# Designing a minibinder for pyrrolidone-carboxylate peptidase

The target is pyrrolidone-carboxylate peptidase from Halalkalibacterium halodurans.

Target sequence: MGNIILLTGFQPFLDYSINPTEAIVKELNGRKIGEYEVRGVILPVSFRESGDLLLHHFQTVQPTAVFMLGLAAGRGKITPERVAININSGPEDRDGIAPVDEPIRQGGPAAYFSTLPVRRLIQRLNEEGFPAEMSNSAGTYVCNHVMYRMLDYLHEKGSEQVAAGFVHLPASKELAAQHHSLPSMDLKDLTRAVTLMIEEL

Starting binder: SNEDEKREAREVAEVVGNIIKTLMKEFEEWKEDLKDDKEFKELEEKVKELKKEYEKVKAGGENLDKEKLEDILDDLLDVVQRLNRKVEEFRQ

A model of the two together, with the target as the first chain:
Amino acid sequence: MGNIILLTGFQPFLDYSINPTEAIVKELNGRKIGEYEVRGVILPVSFRESGDLLLHHFQTVQPTAVFMLGLAAGRGKITPERVAININSGPEDRDGIAPVDEPIRQGGPAAYFSTLPVRRLIQRLNEEGFPAEMSNSAGTYVCNHVMYRMLDYLHEKGSEQVAAGFVHLPASKELAAQHHSLPSMDLKDLTRAVTLMIEEL
Amino acid sequence: SNEDEKREAREVAEVVGNIIKTLMKEFEEWKEDLKDDKEFKELEEKVKELKKEYEKVKAGGENLDKEKLEDILDDLLDVVQRLNRKVEEFRQ
Repeated sequence: MGNIILLTGFQPFLDYSINPTEAIVKELNGRKIGEYEVRGVILPVSFRESGDLLLHHFQTVQPTAVFMLGLAAGRGKITPERVAININSGPEDRDGIAPVDEPIRQGGPAAYFSTLPVRRLIQRLNEEGFPAEMSNSAGTYVCNHVMYRMLDYLHEKGSEQVAAGFVHLPASKELAAQHHSLPSMDLKDLTRAVTLMIEEL
Repeated sequence: SNEDEKREAREVAEVVGNIIKTLMKEFEEWKEDLKDDKEFKELEEKVKELKKEYEKVKAGGENLDKEKLEDILDDLLDVVQRLNRKVEEFRQ
């Protein structure tokens, strides 16, 4: 088998009946994009389970790249995240867990950097007419949790040649139709932007 | 937009505060193990200096200096990388 990219998104959560990352991952699953065959996985919004499930799929799939997607409702740009920080903090997740300033790993590094070529991805997106910029604020919720867990695993196993990182996406127009005042992009445009980023790896 | 930049500045300020908090916990975790290491002490002093700079930026109130916060963040992330290397050397 050639190069495999593990592409992840999230199930719907909170008041949202849809999550554009779920739709994108399902659309791209099984495709060949650039050098990669895409293996798509949908993660639960769960501090307890999301990181464990991600790492299980990583170990089973043995990908050469990991591309994690999440919804950032309220952002109008595609935002690759530069850094994940060693904190779980947020409102109740799917399982009713609401951590407050708890470490993701006791004694672990305060932060990890994305190993995706973030600046090159942003440049490619902007050249193709997609608004994109680097983010330093992935938050402290489940998106940051899975990013930190993946990077920590790769570091601790000496597998940092596997490129891995997280990209936050704005709402799709379908989602914005249900929630007025959200900036949005057409789902086809978001899907094309993700495709372009995978090609650029 | 000006509102986007103000929101982004508040988000960076939150990240800076969180990284300072986690670094302080990490320094306490390894303090006894690395108490005689010069670079470890130097990094701890650097974080104390960055914390003071951060507090000055926050004291400016609603008009947060995003560029200064990003500079502080970059310095904090350099500390993270150097501390990670130091801890790995000790663990080996």

All structures and binding outcomes here are computer predictions, not measurements.

## 1. E29R, E88K

Q: The binder's Glu29 rests against target Gly107, and its Glu88 lies near the similarly charged target Glu156. In which direction do E29R and E88K push predicted binding?

A: Upward, so this variant becomes the incumbent. Lys88 lies against target His155, hydrogen-bonds to its backbone and forms a salt bridge with target Glu160. Arg29 only grazes target Gly107. Replacing repulsion with attraction at an acidic patch probably helps, though neither change is tested alone.

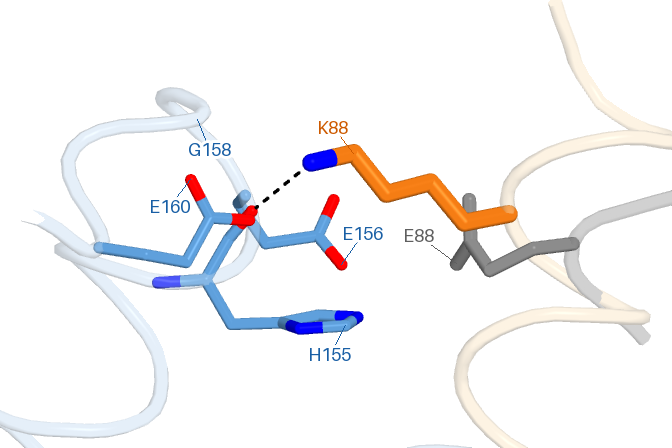
E88K near target His155, Glu156 and Glu160, with the old side chain gray, the new one orange and target residues blue. The close-ups each come from a single predicted structure, whose polar contacts are dashed; a bond that most other predictions lack is treated as absent in the text.

## 2. D4E, T22L, Q81K

Q: The binder's Asp4 has no lasting target contact, its Thr22 touches target Ala110, and its Gln81 touches target Phe113. Do D4E, T22L and Q81K hurt binding?

A: No, predicted binding is essentially unchanged, and the incumbent stays. Leu22 adds contact with target Asn86 and Ile87, while Lys81 hardly reaches target Phe113. These effects may cancel, or both may be small.

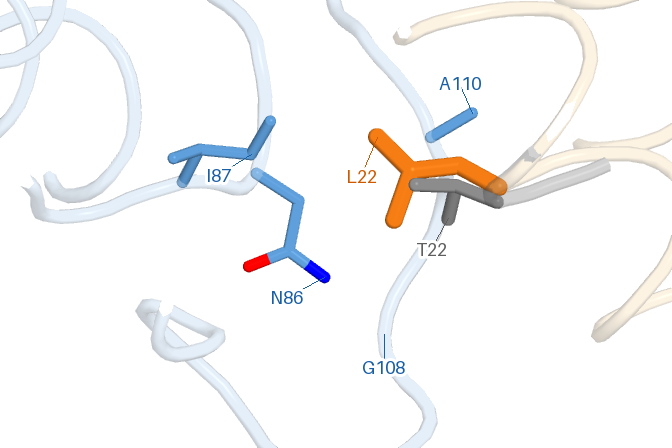
T22L beside target Asn86, Ile87 and Ala110.

## 3. K38E, Q81K

Q: The binder's Lys38, on helix 2, is off the interface, and its Gln81 meets target Phe113. Would K38E with Q81K loosen the binder's grip?

A: No, modelled binding holds steady, and neither change is kept. Glu38 finds no target partner, and Lys81 again just brushes target Phe113, suggesting that the glutamine's contact is dispensable.

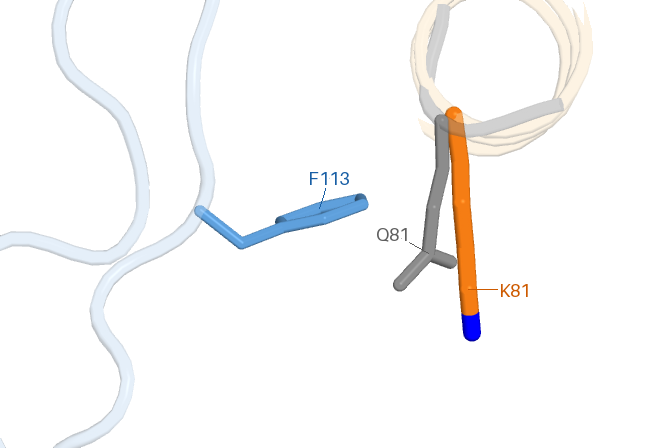
Q81K beside target Phe113.

## 4. E8Q, K21R, T22L, Q81K

Q: The binder's Glu8 sits near another acid, target Glu133, and its Lys21 has no stable partner. Its Thr22 and Gln81 touch target Ala110 and Phe113, respectively. Is the binder worse than the incumbent after E8Q, K21R, T22L and Q81K?

A: No, it is predicted to bind better and becomes the incumbent. Gln8 hydrogen-bonds to target Glu133, Arg21 forms a salt bridge with target Asp101, and Leu22 spans target Asn86, Ile87 and Ala110. Lys81 loses contact. T22L and Q81K bring no gain in variant 2, so the new polar pairings may contribute here, but neither is isolated.

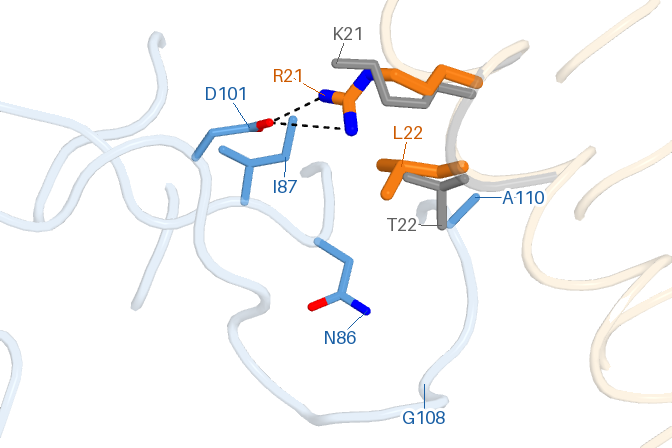
T22L and K21R near target Asn86, Ile87, Asp101 and Ala110.

## 5. D74Y, N84S, K88Y

Q: On binder helix 3, Asp74 forms a salt bridge with target Arg82. The binder's Asn84 touches target Pro109 and hydrogen-bonds to target Ala111 and His155, while its Lys88 engages target His155 and Glu156. Would D74Y, N84S and K88Y make binding worse or better?

A: Worse, by prediction, so the incumbent stays. Tyr74 loses the salt bridge, Ser84 retains only target Pro109, and Tyr88 keeps the packing without the hydrogen bond. The binder's Gln8 and Arg21 also lose their partners. Lost polar contacts are a plausible cause, though no single change can be blamed.

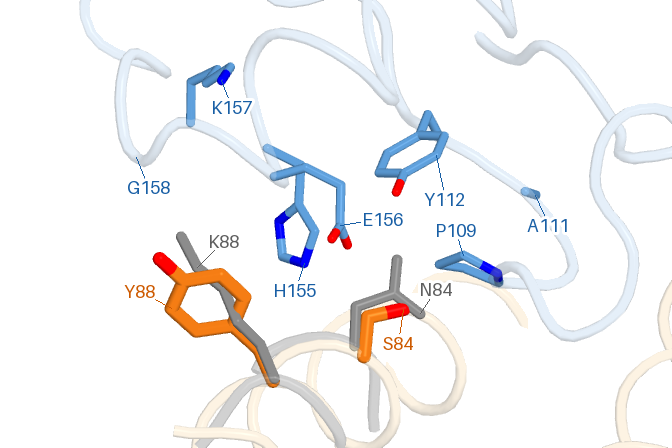
K88Y and N84S near target Pro109, Ala111, His155 and Glu156.

## 6. Q8N, E26Y, L77I, N84F

Q: The binder's Gln8 hydrogen-bonds to target Glu133, and its Leu77 touches target Phe113. Its Glu26 and Asn84 both meet target Pro109 and bond to the target backbone at Ala110 and Ala111, respectively. Are Q8N, E26Y, L77I and N84F together positive, negative or null for affinity?

A: Strongly negative in the prediction, and all are dropped. Asn8 loses its partner, Tyr26 rests on target Gly108, and Ile77 meets target Arg82 and Phe113. Phe84 lies against target Pro109, Ala111 and Tyr112. The new packing apparently cannot replace the lost hydrogen bonds. Variant 5 also removes binder Asn84, making that position a suspect.

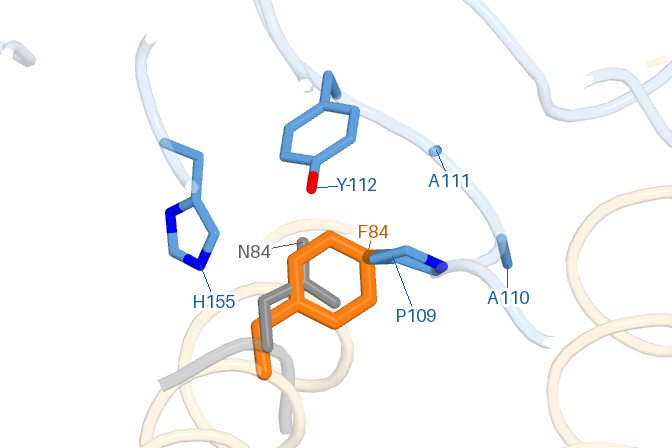
N84F beside target Pro109, Ala111 and Tyr112.

## 7. E28K, R29Q, L77E

Q: The binder's Glu28 has no target partner, its Arg29 now rests on target Gly107, and its Leu77 touches target Phe113. Which way do E28K, R29Q and L77E move predicted binding?

A: Upward, giving a new incumbent. Glu77 keeps contact with target Phe113 and adds a salt bridge to target Arg82, while Lys28 and Gln29 make little or no contact. Nearby, binder Leu73 gains target Arg82 and Phe113, and binder Glu70 hydrogen-bonds to target Asn136. Glutamate plausibly suits this site by offering carbons to the ring and charge to the arginine, although the gain belongs to the combination.

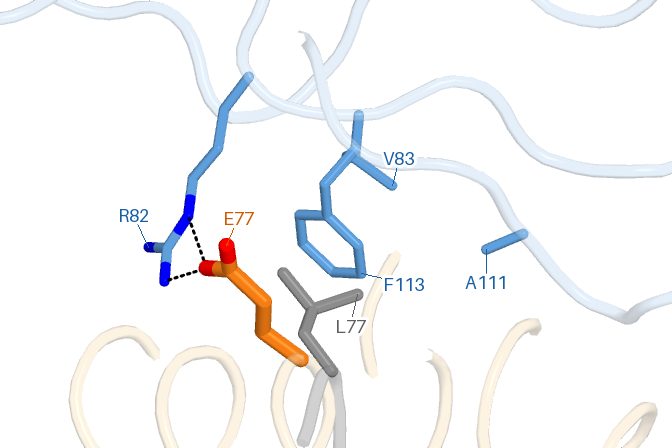
L77E beside target Arg82 and Phe113.

## 8. V15F, L22N

Q: On binder helix 1, Val15 touches target Ser137, and binder Leu22 covers target Asn86, Ile87 and Ala110. Do V15F and L22N hurt binding?

A: No, computed binding is about the same, and the incumbent stays. Phe15 spreads over target Val83, Ile85 and Ser137 through Gly139. Asn22 keeps only target Ala110, and binder Arg21 loses its salt bridge. Gains and losses may offset each other, or matter little.

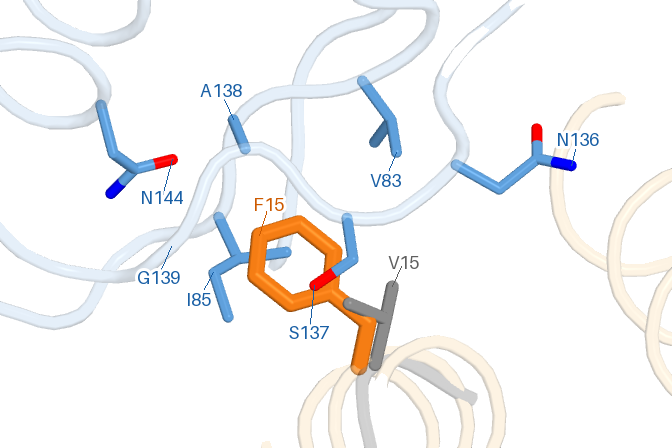
V15F near target Val83, Ile85, Ser137, Ala138 and Gly139.

## 9. V12H, V15Y, E26S

Q: The binder's Val12 and Val15 touch target Asn136 and Ser137, respectively, and its Glu26 engages target Pro109 and Ala110. Would V12H, V15Y and E26S weaken its grip?

A: No, binding is expected to hold steady, and the changes are set aside. His12 still meets target Asn136. Tyr15 packs as phenylalanine does and adds hydrogen bonds to target Asn144 and the target backbone at Ala138 and Gly139. The short Ser26 loses its bond to the target backbone, which may offset that gain.

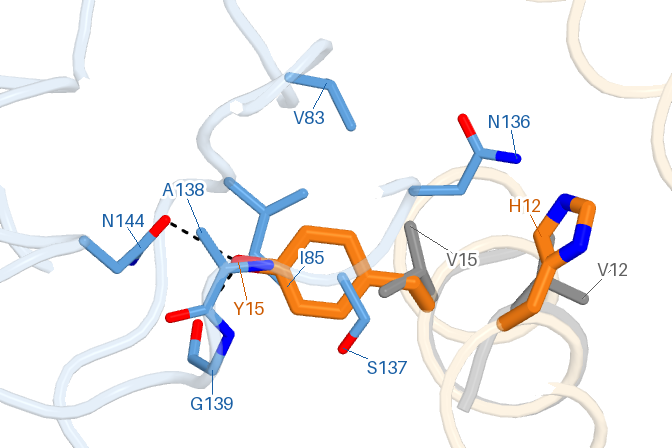
V15Y and V12H near target Asn136, Ala138, Gly139 and Asn144.

## 10. Q8E, A13F, L64I, V79I

Q: The binder's Gln8 hydrogen-bonds to target Glu133, while its Ala13, Leu64 and Val79 lack lasting target contacts. Do Q8E, A13F, L64I and V79I leave a worse binder than the incumbent?

A: No, it is predicted to bind about equally, so the incumbent remains. Glu8 again puts negative charge near target Glu133, and the other new residues stay off the interface. That repulsion seems to cost little here.

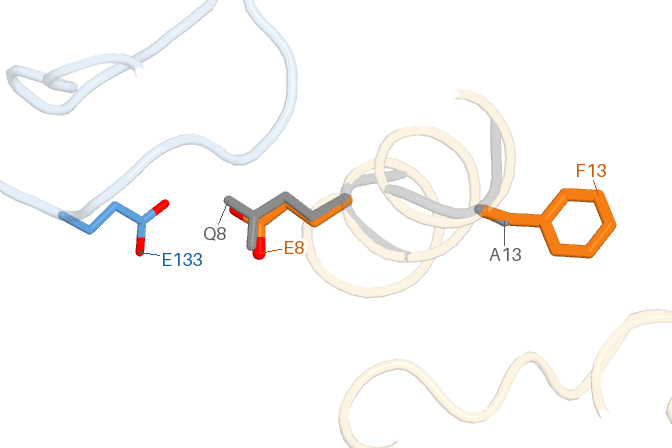
Q8E and A13F, shown with target Glu133.

## 11. R21K, L22G, Q29E

Q: The binder's Arg21 pairs with target Asp101, its Leu22 covers target Asn86, Ile87 and Ala110, and its Gln29 skims target Gly107. Would R21K, L22G and Q29E make binding worse or better?

A: Neither, according to the prediction, and none is kept. Lys21 loses the salt bridge, Gly22 scarcely meets target Ala110, and Glu29 remains peripheral. The lost contacts do not explain this tolerance, and may simply contribute little.

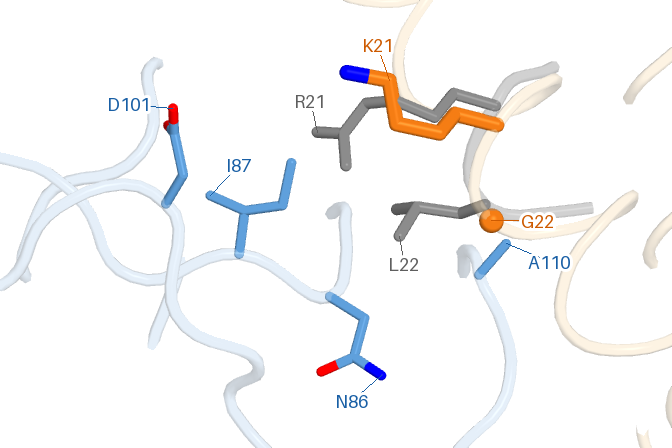
L22G and R21K near target Asn86, Ile87, Asp101 and Ala110.

## 12. Q8E, R21K, Q29K

Q: The binder's Gln8 and Arg21 pair with target Glu133 and Asp101, respectively, and its Gln29 grazes target Gly107. Do Q8E, R21K and Q29K rate as positive, negative or null for predicted affinity?

A: Null, most likely, and the incumbent stays. Both pairings disappear, while Lys29 hydrogen-bonds to the backbone of target Gly107. That bond could compensate, but variants 10 and 11 also suggest that neither pairing is essential.

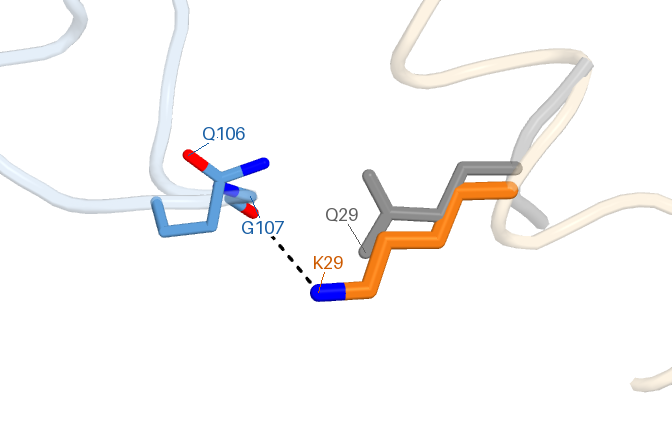
Q29K beside target Gln106 and Gly107.

## 13. L22M, E26K, R85Q, K88Y

Q: The binder's Leu22 and Glu26 meet the target around Ala110, its Arg85 brushes target His155, and its Lys88 engages target His155 and Glu156. Where do L22M, E26K, R85Q and K88Y push binding?

A: Nowhere; predicted binding stays put, as does the incumbent. Met22 preserves leucine's contacts, Lys26 bonds to the target backbone at Gly107 instead of Ala110, and Gln85 stays marginal. Tyr88 still lies against target His155 and Glu156. Its tolerance here points toward D74Y or N84S as the trouble in variant 5.

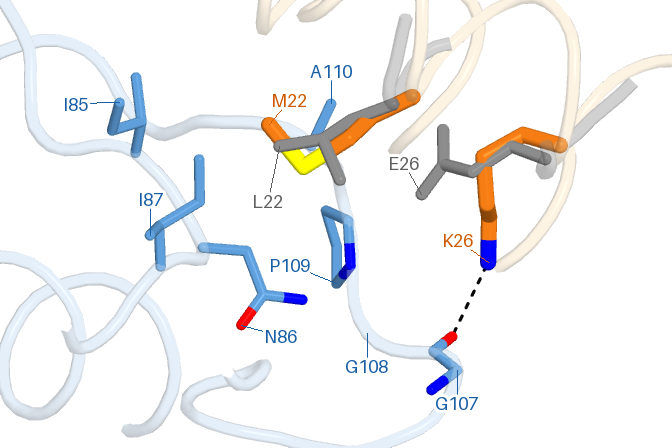
L22M and E26K near target Ile87, Gly107, Pro109 and Ala110.

## 14. K68E, R91K

Q: The binder's Lys68 is off the interface, while its Arg91 forms a salt bridge with target Glu156 close to the positive target Arg105. Do K68E and R91K hurt binding?

A: No, modelled binding is essentially unchanged, and neither is adopted. Glu68 has no target partner. Lys91 reproduces both the attraction and the repulsion, as might be expected when charge is conserved.

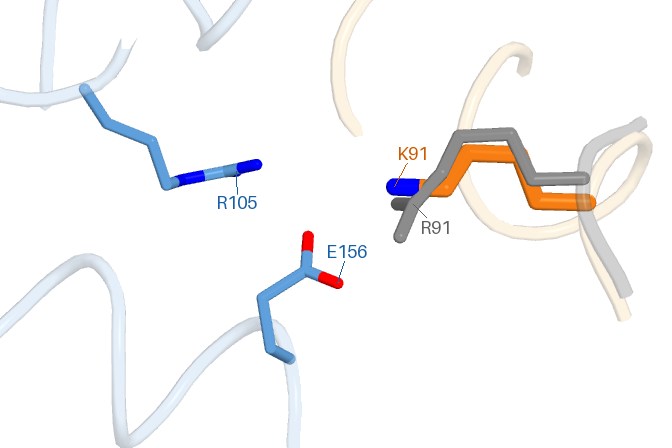
R91K near target Arg105 and Glu156.

## 15. V12F, V15N, D37S, K38E

Q: The binder's Val12 and Val15 rest on target Asn136 and Ser137, respectively, while its Asp37 and Lys38 lack target partners. Would V12F, V15N, D37S and K38E loosen its hold?

A: No, predicted binding holds level, and the incumbent stands. Phe12 touches target Asn136, and binder Asn15 bonds to that residue's backbone while meeting target Ile85 and Ser137. The binder's Gln8 and Glu70 lose their hydrogen bonds, so the variant may merely trade similar interactions.

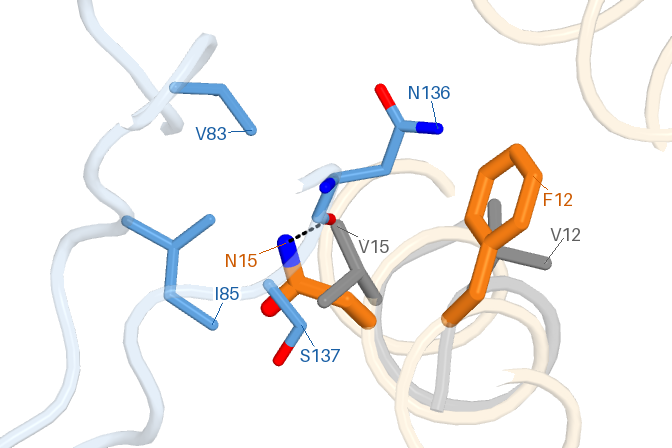
V15N and V12F near target Ile85, Asn136 and Ser137.

## 16. E11A, Q29F, L73S

Q: The binder's Glu11 and Gln29 lightly touch target Ser137 and Gly107, respectively, and its Leu73 lies against target Arg82, Phe113 and Asn136. Would E11A, Q29F and L73S make binding worse or better?

A: Worse, the model predicts, so the incumbent stays. Ala11 remains marginal and Phe29 makes no stable contact. Ser73 hydrogen-bonds to target Arg82 but gives up leucine's packing, and binder Glu70 loses its bond to target Asn136. The missing hydrophobic bulk is the likeliest cause, though L73S is not tested alone.

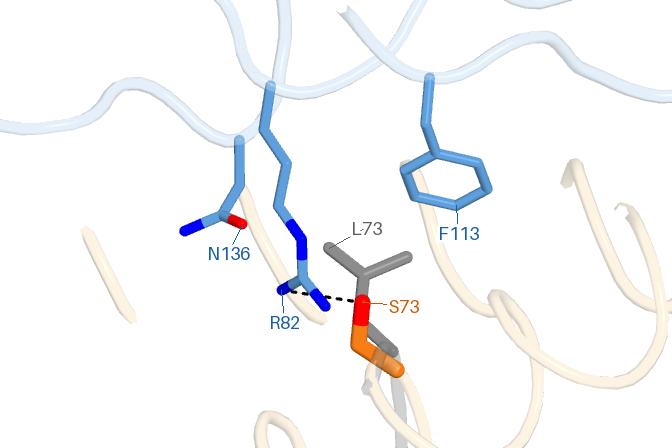
L73S beside target Arg82, Phe113 and Asn136.

## 17. R21N, K81W

Q: The binder's Arg21 pairs with target Asp101, and its Lys81 only skims target Phe113. Is the binder worse than the incumbent after R21N and K81W?

A: No, predicted binding is about the same, and the incumbent is retained. Asn21 loses the salt bridge, and Trp81 reaches target Thr115. As in earlier variants, both positions appear tolerant.

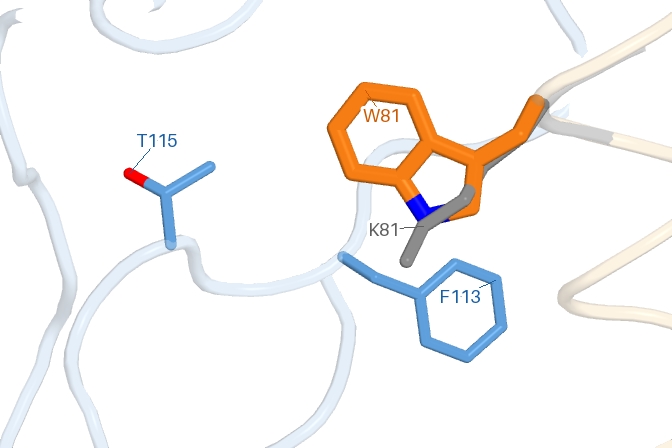
K81W near target Phe113 and Thr115.

## What this target wants from a binder

The best design is variant 7, predicted to bind far better than the start. Relative to the start, it carries E8Q, K21R, T22L, E28K, E29Q, L77E, Q81K and E88K.

Final binder: SNEDEKRQAREVAEVVGNIIRLLMKEFKQWKEDLKDDKEFKELEEKVKELKKEYEKVKAGGENLDKEKLEDILDDLEDVVKRLNRKVKEFRQ

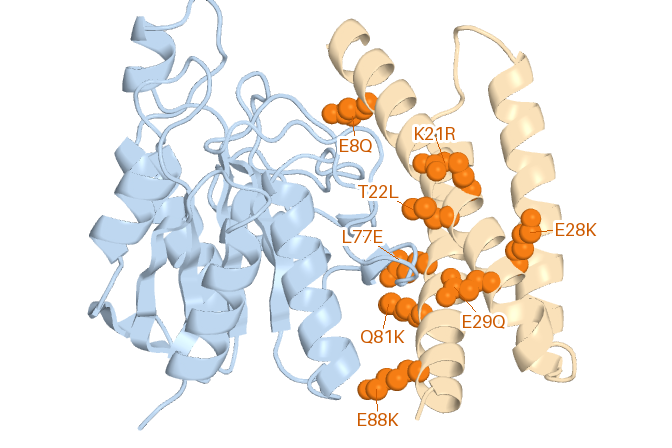
The final complex, with the target pale blue, the binder pale orange and side chains that differ from the start as orange spheres.

Because changes always come in groups, preferences at single positions are inferences. The predictions favor a binder whose helix 3 meets target Arg82 and Phe113 with a hydrophobic leucine at position 73 and acids at 74 and 77. Farther along that helix, they favor Asn84, which hydrogen-bonds to the target backbone, and lysine over glutamate at 88, near target Glu156 and Glu160.

Helix 1 supplies the rest of the interface, with binder Ile19, Leu22 and Leu23 covering the patch around target Ile85, Ile87 and Ala110, and binder Glu26 bonding to the target backbone. Binder positions 8, 12, 15, 21, 22, 29 and 81 accept varied side chains, and variants with extra aromatic contact at 15 bring no net predicted gain.

The predictions argue against an acid at binder position 88, a small polar residue at 73, and combinations that sacrifice the polar contacts at 74 and 84.